# A nanobody against an Ensifer phasin domain-containing protein

The surface this nanobody covers is mostly helical, mixing aromatic and aliphatic side chains with charged ones and taking in both ends of the chain. It belongs to a phasin domain-containing protein from an unclassified Ensifer, and the sequence may represent just one domain.

Target: MYWAAYSTFLLQETACPELVQKVGARYFTEWKAELLKDAEHDGYSRNQVVSMGTMGFDEMRPKLGDEANRTKFCADAATSQP

Starting nanobody: QVQLVESGGGLVQAGGSLRLSCAASGYISGLKAMGWFRQAPGKEREGVAAMFLVLDSPLYADSVKGRFTISRDKGKNTVYLQMDSLKPEDTATYYCAAVDMRIGRPVKFHWGQGTQVTVSS

Predicted complex (target, then binder):
């Protein structure tokens, strides 16, 4: 599941400009790096996480070309449930 | 707490099929994806398939594309893995997993107890 989290960071960073402005551009760089460290510590291949994460990004990104989908995705991304 | 309950593993002949189920309950509103990883003894954990929950978008590892299908029942917060054309190399313990992602928090993973899938020649 590390690769699904990696895909999600890539999608949020590229599709959600309001979120990027809120958290800053370095947020995604730093959290992706931390995710990959955690994946290696848990016995996952770093290269496999990046490869699979990029594939998930490529699969989802066209769906976010539709404005309704992008709005739903970015609203969900911005919501932190207690 | 998020609880994941999985079922559907077993022994099957090569070329056969199995269907795995995973139901999520508890604090599930933070989940961004649900899916499956597998591990055979002495091997690295391998991602198999995931469902991105916001748009019900599937993703598959190359090794299972065209043979495995992930699907979702929103009403029950359940994902399924239909495994067709099974091969001996698919033999592993399969774990349902979920990804909890919140802004400003470390990514958190949840997984179940695992279910054994054994594919004989």
């Amino acid at each position: 599941m590390y690769w699904a989290a990696y895909s999600t960071f890539l999608l949020q960073e590229t599709a959600c400009p309001e979120l990027v402005q809120k958290v800053g551009a370095r947020y995604f760089t730093e959290w992706k790096a931390e995710l990959l460290k955690d994946a290696e510590h848990d016995g996952y291949s770093r290269n496999q996480v990046v490869s699979m994460g990029t594939m998930g990004f490529d699969e989802m990104r066209p769906k976010l070309g539709d404005e309704a989908n992008r709005t739903k995705f970015c609203a969900d991304a911005a919501t932190s449930q207690p | 707490q998020v609880q994941l309950v999985e079922s559907g593993g077993g022994l099957v002949q090569a070329g056969g099929s199995l269907r795995l189920s995973c139901a999520a309950s508890g604090y599930i509103s933070g989940l961004k994806a649900m899916g499956w990883f597998r591990q055979a003894p002495g091997k690295e954990r391998e991602g198999v398939a995931a469902m991105f929950l916001v748009l019900d978008s599937p993703l598959y590892a190359d090794s299972v594309k065209g043979r495995f299908t992930i699907s979702r029942d929103k009403g029950k917060n359940t994902v399924y893995l239909q495994m067709d054309s099974l091969k001996p190399e698919d033999t592993a313990t399969y774990y349902c997993a979920a990804v909890d992602m919140r802004i400003g928090r470390p990514v958190k993973f949840h997984w179940g107890q695992g279910t054994q899938v054994t594919v004989s020649s």

All structures and outcomes here are model predictions, untested by experiment. Numbering runs sequentially along each chain, without an antibody scheme. Mutations are always in the binder, and each trial is compared with the parent sequence, the best design so far.

## Trial 1: p.Pro58Thr

Pro58, in CDR2, has no steady target contact. With threonine, predicted binding is essentially unchanged. The new side chain only grazes target Glu59, so it probably adds little.

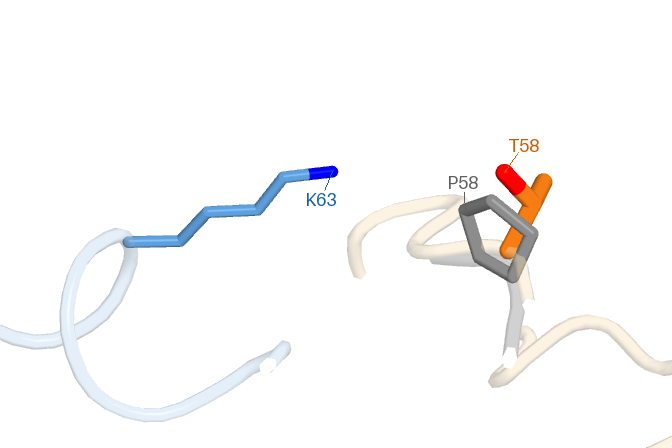
p.Pro58Thr near target Lys63, with the old side chain gray, the new one orange and the target blue. Each close-up shows one of several predicted models, with close polar atoms joined by dashes; the text counts only contacts that most of the models share.

## Trial 2: p.Ala50Arg

Ala50, in CDR2, rests against target Met1 and Trp3. Arginine leaves predicted binding about the same. It meets target Ala4 instead, while binder Leu59 loses target Trp3, suggesting an exchange of contacts without net gain.

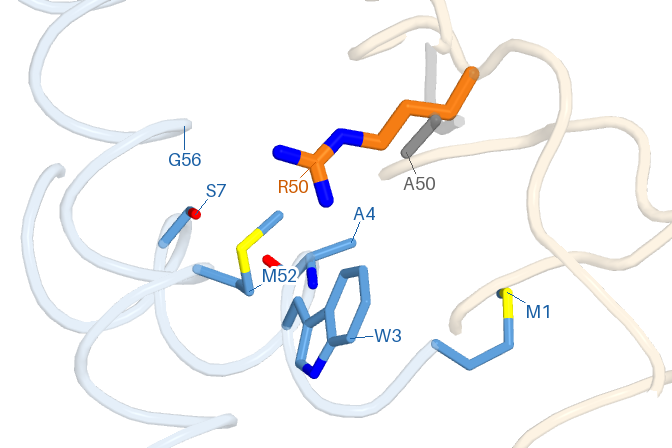
p.Ala50Arg with target Met1, Trp3 and Ala4.

## Trial 3: p.Ala33Ser/p.Ile103Leu/p.Pro106Ile

Ala33, in CDR1, brushes target Met1 and Ala4. In CDR3, Ile103 lies against target Leu19 and Tyr27, and Pro106 against target Trp31. Predicted binding holds level. Leu103 and Ile106 keep those partners, with Leu103 adding target Val23, so similar nonpolar side chains seem acceptable here.

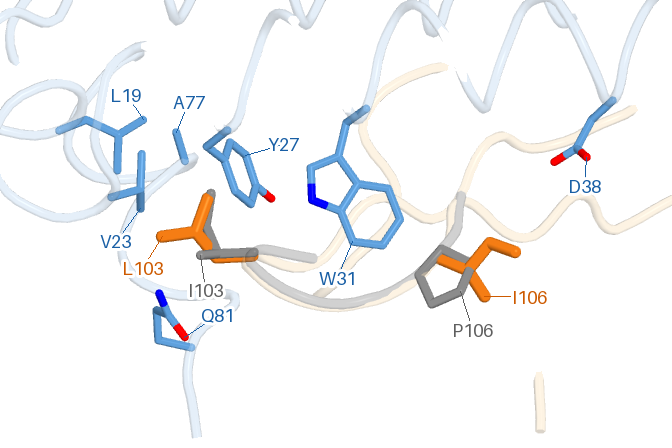
p.Ile103Leu/p.Pro106Ile with target Leu19, Val23, Tyr27 and Trp31.

## Trial 4: p.Gly35Arg/p.Ala50Pro

Gly35, in CDR1, lightly touches target Met1, and Ala50 contacts target Met1 and Trp3. Predicted binding is far weaker, and no reliable pose emerges. Arginine may not fit where glycine was, or proline may distort the nanobody's strand.

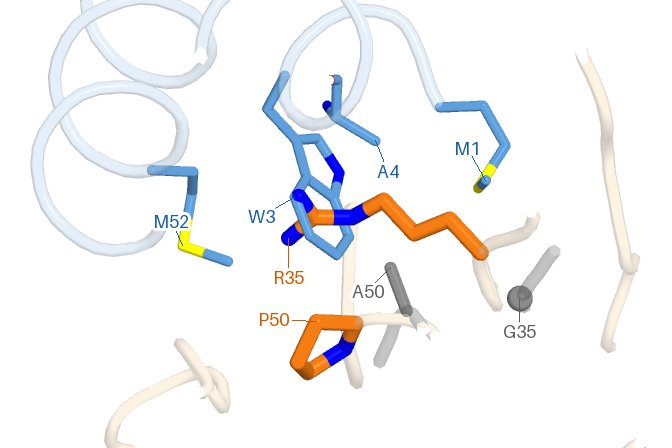
p.Gly35Arg/p.Ala50Pro laid onto the parent's pose, near target Met1 and Trp3.

## Trial 5: p.Asp56Tyr/p.Arg102Leu/p.Ile103Trp

Asp56 grazes target Lys63, Arg102 hydrogen-bonds to the backbone of target Gln81, and Ile103 contacts target Leu19 and Tyr27. This combination has weaker predicted binding. Tyr56 remains peripheral, Leu102 trades the hydrogen bond for nonpolar contact, and Trp103 moves to target Lys22, Val23 and Ser80. Tryptophan may be too bulky for a site that accepts leucine, although the lost bond could also matter.

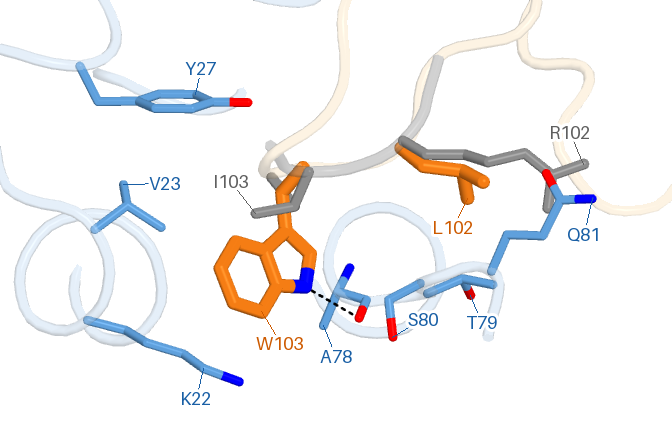
p.Arg102Leu/p.Ile103Trp with target Lys22, Val23, Tyr27, Ser80 and Gln81.

## Trial 6: p.Ser29Asn

Ser29, in CDR1, just reaches target Gln81. Asparagine makes no appreciable difference to predicted binding. It forms a hydrogen bond to that residue's backbone, but such a bond at the rim may merely replace one with water.

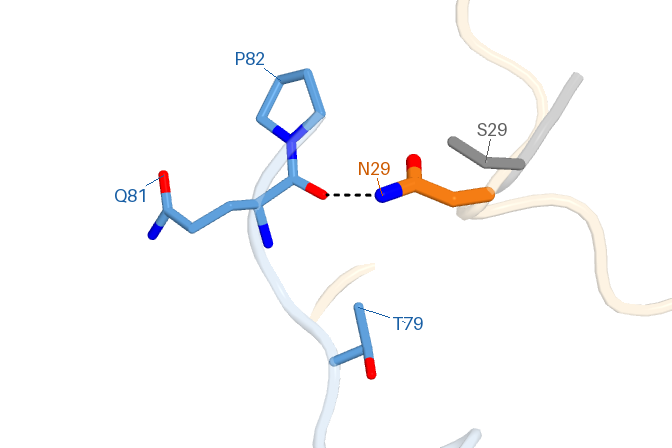
p.Ser29Asn near target Thr79, Gln81 and Pro82.

## Trial 7: p.Val54Ile/p.Leu55His

In CDR2, Val54 sits against target Lys72, Phe73 and Asp76, and Leu55 against target Met60 and Asn69. Predicted binding weakens. Ile54 keeps valine's partners, but His55 loses target Met60, and binder Lys32 loses its hydrogen bond to the backbone of target Asp76. A polar ring may suit this patch poorly, though neither mutation is tested alone.

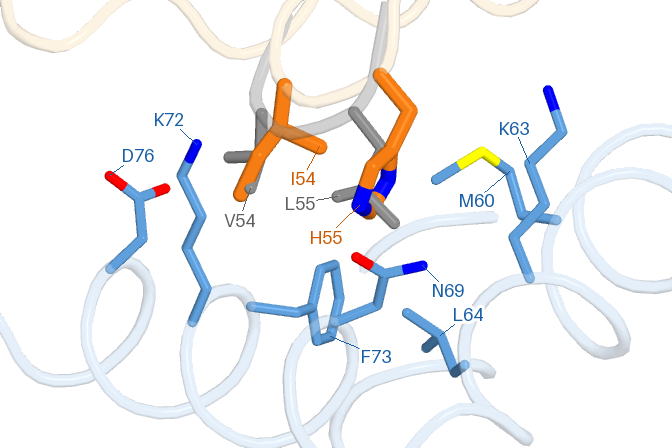
p.Val54Ile/p.Leu55His with target Met60, Asn69, Lys72, Phe73 and Asp76.

## Trial 8: p.Lys108Leu

Lys108, in CDR3, makes no lasting contact with the target. Leucine gives stronger predicted binding, and this variant becomes the parent sequence. Leu108 has no steady contact either, so the effect is probably indirect, perhaps through loop shape. Elsewhere, binder Phe52 gains target Trp3 and the backbone of binder Leu55 hydrogen-bonds to target Lys63, while some other contacts disappear.

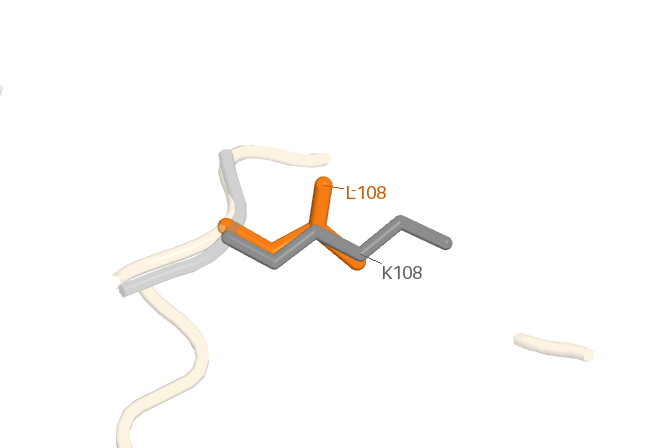
p.Lys108Leu, with no target residue close enough to draw.

## Trial 9: p.Leu55Ser/p.Pro106Arg

Leu55 now nestles against target Met60, Leu64 and Phe73, besides its backbone bond to target Lys63. Pro106 contacts target Trp31. Predicted binding becomes much weaker, and the pose shifts. Arg106 forms salt bridges with target Glu34 and Asp38, but Ser55 hardly reaches the target, and binder Lys32 loses its salt bridge to target Asp76. The new charge pairs apparently cannot make up for these losses.

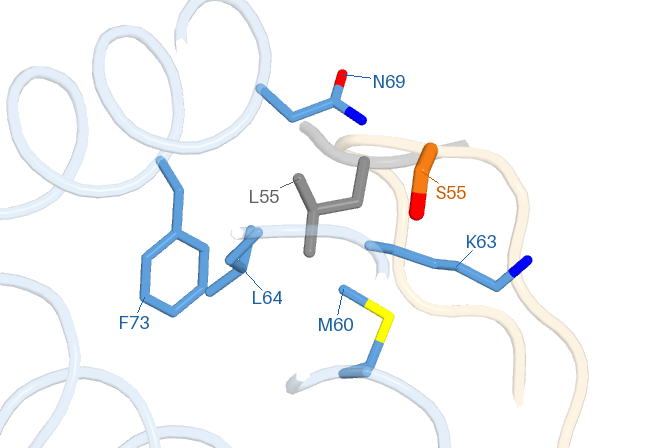
p.Leu55Ser with target Met60, Lys63, Leu64 and Phe73.

## Trial 10: p.Lys32Asn/p.Ala33Trp/p.Phe109Lys

Lys32, in CDR1, lies along target Thr8, pairs with target Asp76 and hydrogen-bonds to target Ser80. Ala33 grazes target Ala4, and Phe109, in CDR3, covers target Met1 and Tyr2. The result is weaker predicted binding in a shifted pose. Trp33 hydrogen-bonds to target Ala4 and Thr8, but Asn32 and Lys109 retain only glancing contacts. Losing both a salt bridge and aromatic packing is a plausible cause.

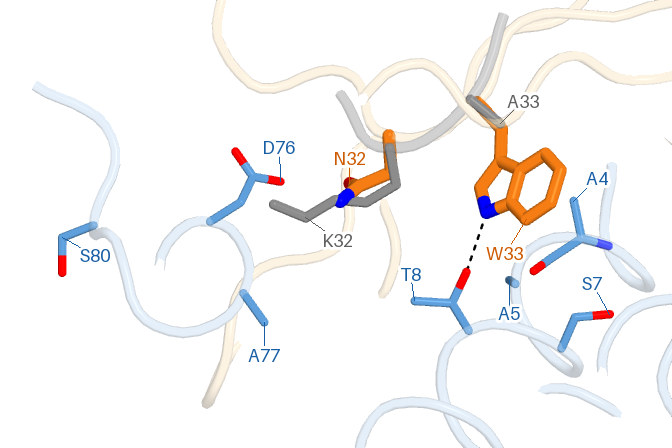
p.Lys32Asn/p.Ala33Trp with target Ala4, Thr8, Asp76 and Ser80.

## Trial 11: p.Arg105Gln

Arg105, in CDR3, skims target Trp31 and Pro82. Predicted binding stays about level with glutamine. Gln105 settles against target Pro82, and the positive charge appears dispensable.

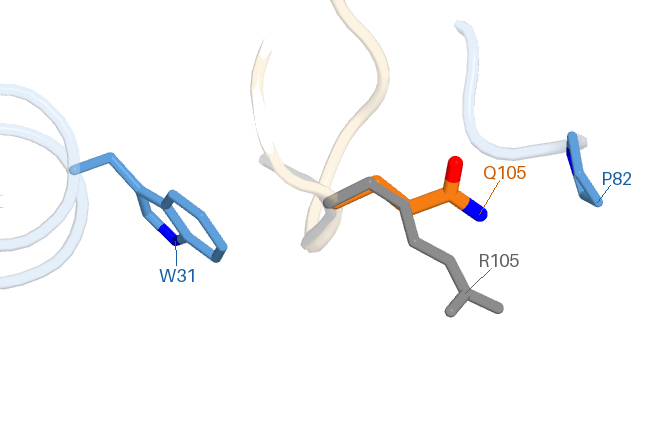
p.Arg105Gln with target Trp31 and Pro82.

## Trial 12: p.Ala33Val/p.Pro58Ala/p.Arg105Gln

Ala33 brushes target Ala4, Pro58 has no steady partner, and Arg105 skims target Trp31 and Pro82. Together the mutations strengthen predicted binding, and all three enter the parent sequence. Val33 fits against target Met1 and Ala4, while Ala58 and Gln105 make little or no contact. Since p.Arg105Gln alone is neutral, valine filling a small nonpolar space is an attractive explanation, but it is not isolated.

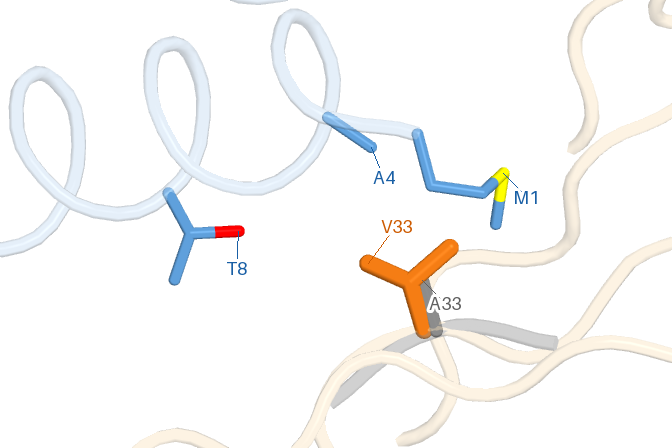
p.Ala33Val with target Met1, Ala4 and Thr8.

## Trial 13: p.Leu55Asp/p.Ile103Thr/p.Gly104Leu

Leu55 contacts target Leu64 and Phe73, Ile103 contacts target Val23, Tyr27 and Ala78, and the backbone of Gly104 hydrogen-bonds to target Tyr27. Predicted binding is far weaker, with no dependable pose. Two hydrophobic contacts receive polar replacements, and leucine may crowd the turn at glycine; any of these could be responsible.

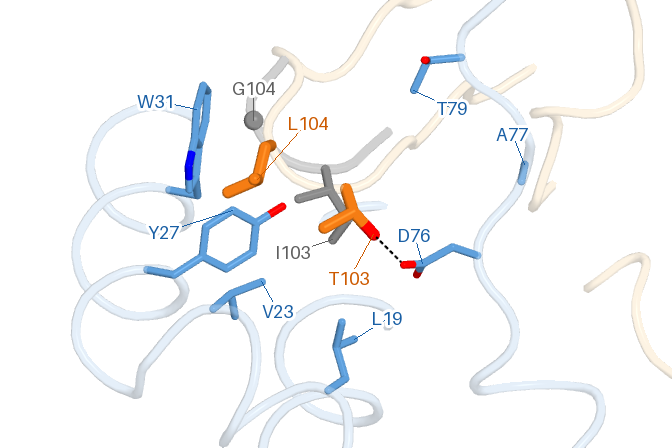
p.Ile103Thr/p.Gly104Leu near target Leu19, Val23, Tyr27 and Trp31.

## Trial 14: p.Val54Trp/p.Arg102Asn

Val54 rests on target Lys72, Phe73 and Asp76, while Arg102 now only grazes target Tyr27, Ser80 and Gln81. Predicted binding is weaker for this pair. Asn102 is just as peripheral. Trp54 leaves target Lys72 and hydrogen-bonds to target Asp76, whose backbone loses its bond with binder Lys32. As in trial 7, a larger residue at 54 may disturb that neighboring lysine.

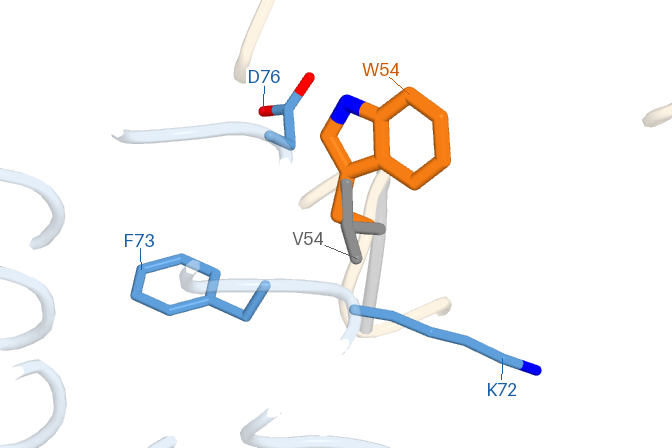
p.Val54Trp with target Lys72, Phe73 and Asp76.

## Trial 15: p.Ser29Arg/p.Ser57Gly

Ser29 lightly touches target Asp76 and Thr79, and Ser57, in CDR2, leans on target Met60. Predicted binding is stronger, so both mutations join the parent sequence. Arg29 and Gly57 make only faint contacts, which do not explain the gain. Binder Phe52 newly reaches target Leu11, perhaps because glycine lets CDR2 settle differently.

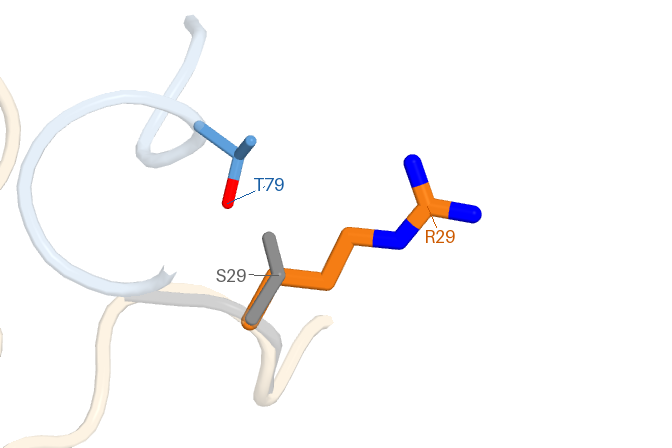
p.Ser29Arg near target Thr79.

## Trial 16: p.Lys32Ser/p.Leu55Arg

Lys32 engages target Thr8, Asp76 and Ser80, and Leu55 lies against target Lys63, Leu64 and Phe73. Predicted binding weakens sharply as the pose moves. Ser32 loses the salt bridge and hydrogen bonds, Arg55 leaves target Leu64 and Phe73, and binder Phe52 loses target Trp3 and Leu11. Serine is probably too short, and arginine too polar, for these sites.

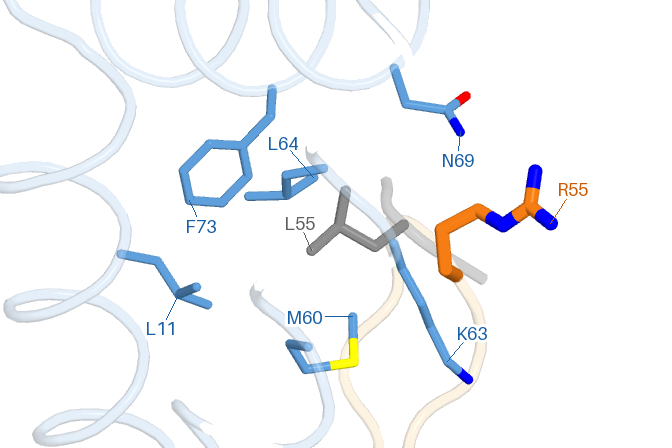
p.Leu55Arg with target Lys63, Leu64, Asn69 and Phe73.

## Trial 17: p.Lys32His/p.Gly57Asp/p.Gly104Val

Lys32 holds target Thr8, Asp76 and Ser80, Gly57 brushes target Met60 and Lys63, and Gly104 bonds through its backbone to target Tyr27. Here predicted binding is much weaker. His32 and Val104 lose those polar interactions. Asp57 gains a salt bridge to target Lys63 but also approaches the like charge of target Glu59, so it probably offers little compensation.

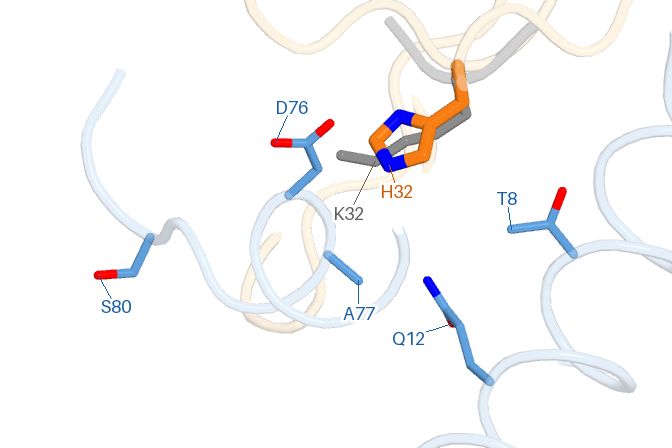
p.Lys32His with target Thr8, Asp76 and Ser80.

## The final design

The best design comes from trial 15 and carries p.Ser29Arg/p.Ala33Val/p.Ser57Gly/p.Pro58Ala/p.Arg105Gln/p.Lys108Leu. Its predicted binding is far stronger than that of the starting nanobody, and its interface is modelled with confidence.

Final nanobody: QVQLVESGGGLVQAGGSLRLSCAASGYIRGLKVMGWFRQAPGKEREGVAAMFLVLDGALYADSVKGRFTISRDKGKNTVYLQMDSLKPEDTATYYCAAVDMRIGQPVLFHWGQGTQVTVSS

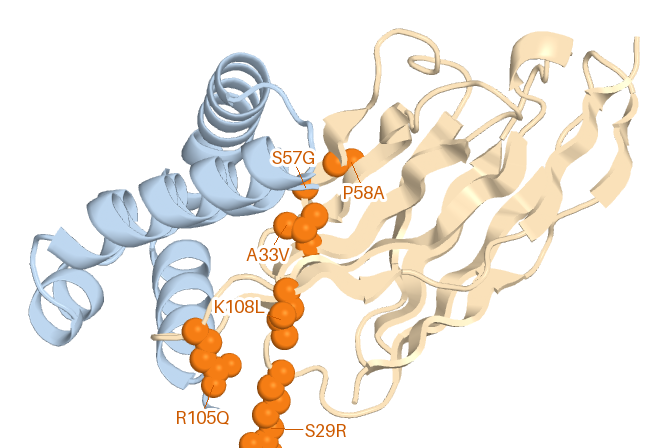
The final complex, with the target pale blue, the binder pale orange and side chains that differ from the start as orange spheres.

## What this target wants from a binder

The predictions favor broad nonpolar coverage of the target's first helix. Binder Phe52 spans target Trp3, Ala4, Ser7, Leu11 and Met60, while binder Val33, Val99, Met101, Val107 and Phe109 cover the stretch from target Met1 to Phe9. Phe52, Val99, Met101 and Val107 are never mutated, so their importance is inferred from contacts alone.

Around target Asp76, the predictions favor a long, positive lysine at binder position 32 and a compact valine at 54. Nearby target Leu64 and Phe73 suit leucine at 55. Against target Tyr27 and Trp31, the preferred pattern is a medium aliphatic residue at 103, glycine at 104 and a nonpolar residue at 106.

Designs fare worse when they replace Lys32 or Gly104, put polar residues at 55, enlarge 54, or combine Arg35 with Pro50, although all this evidence comes from combined mutations. New salt bridges do not rescue designs that lose established contacts. The predicted gains come with those contacts largely intact and with changes at their margins, including positions that scarcely touch the target.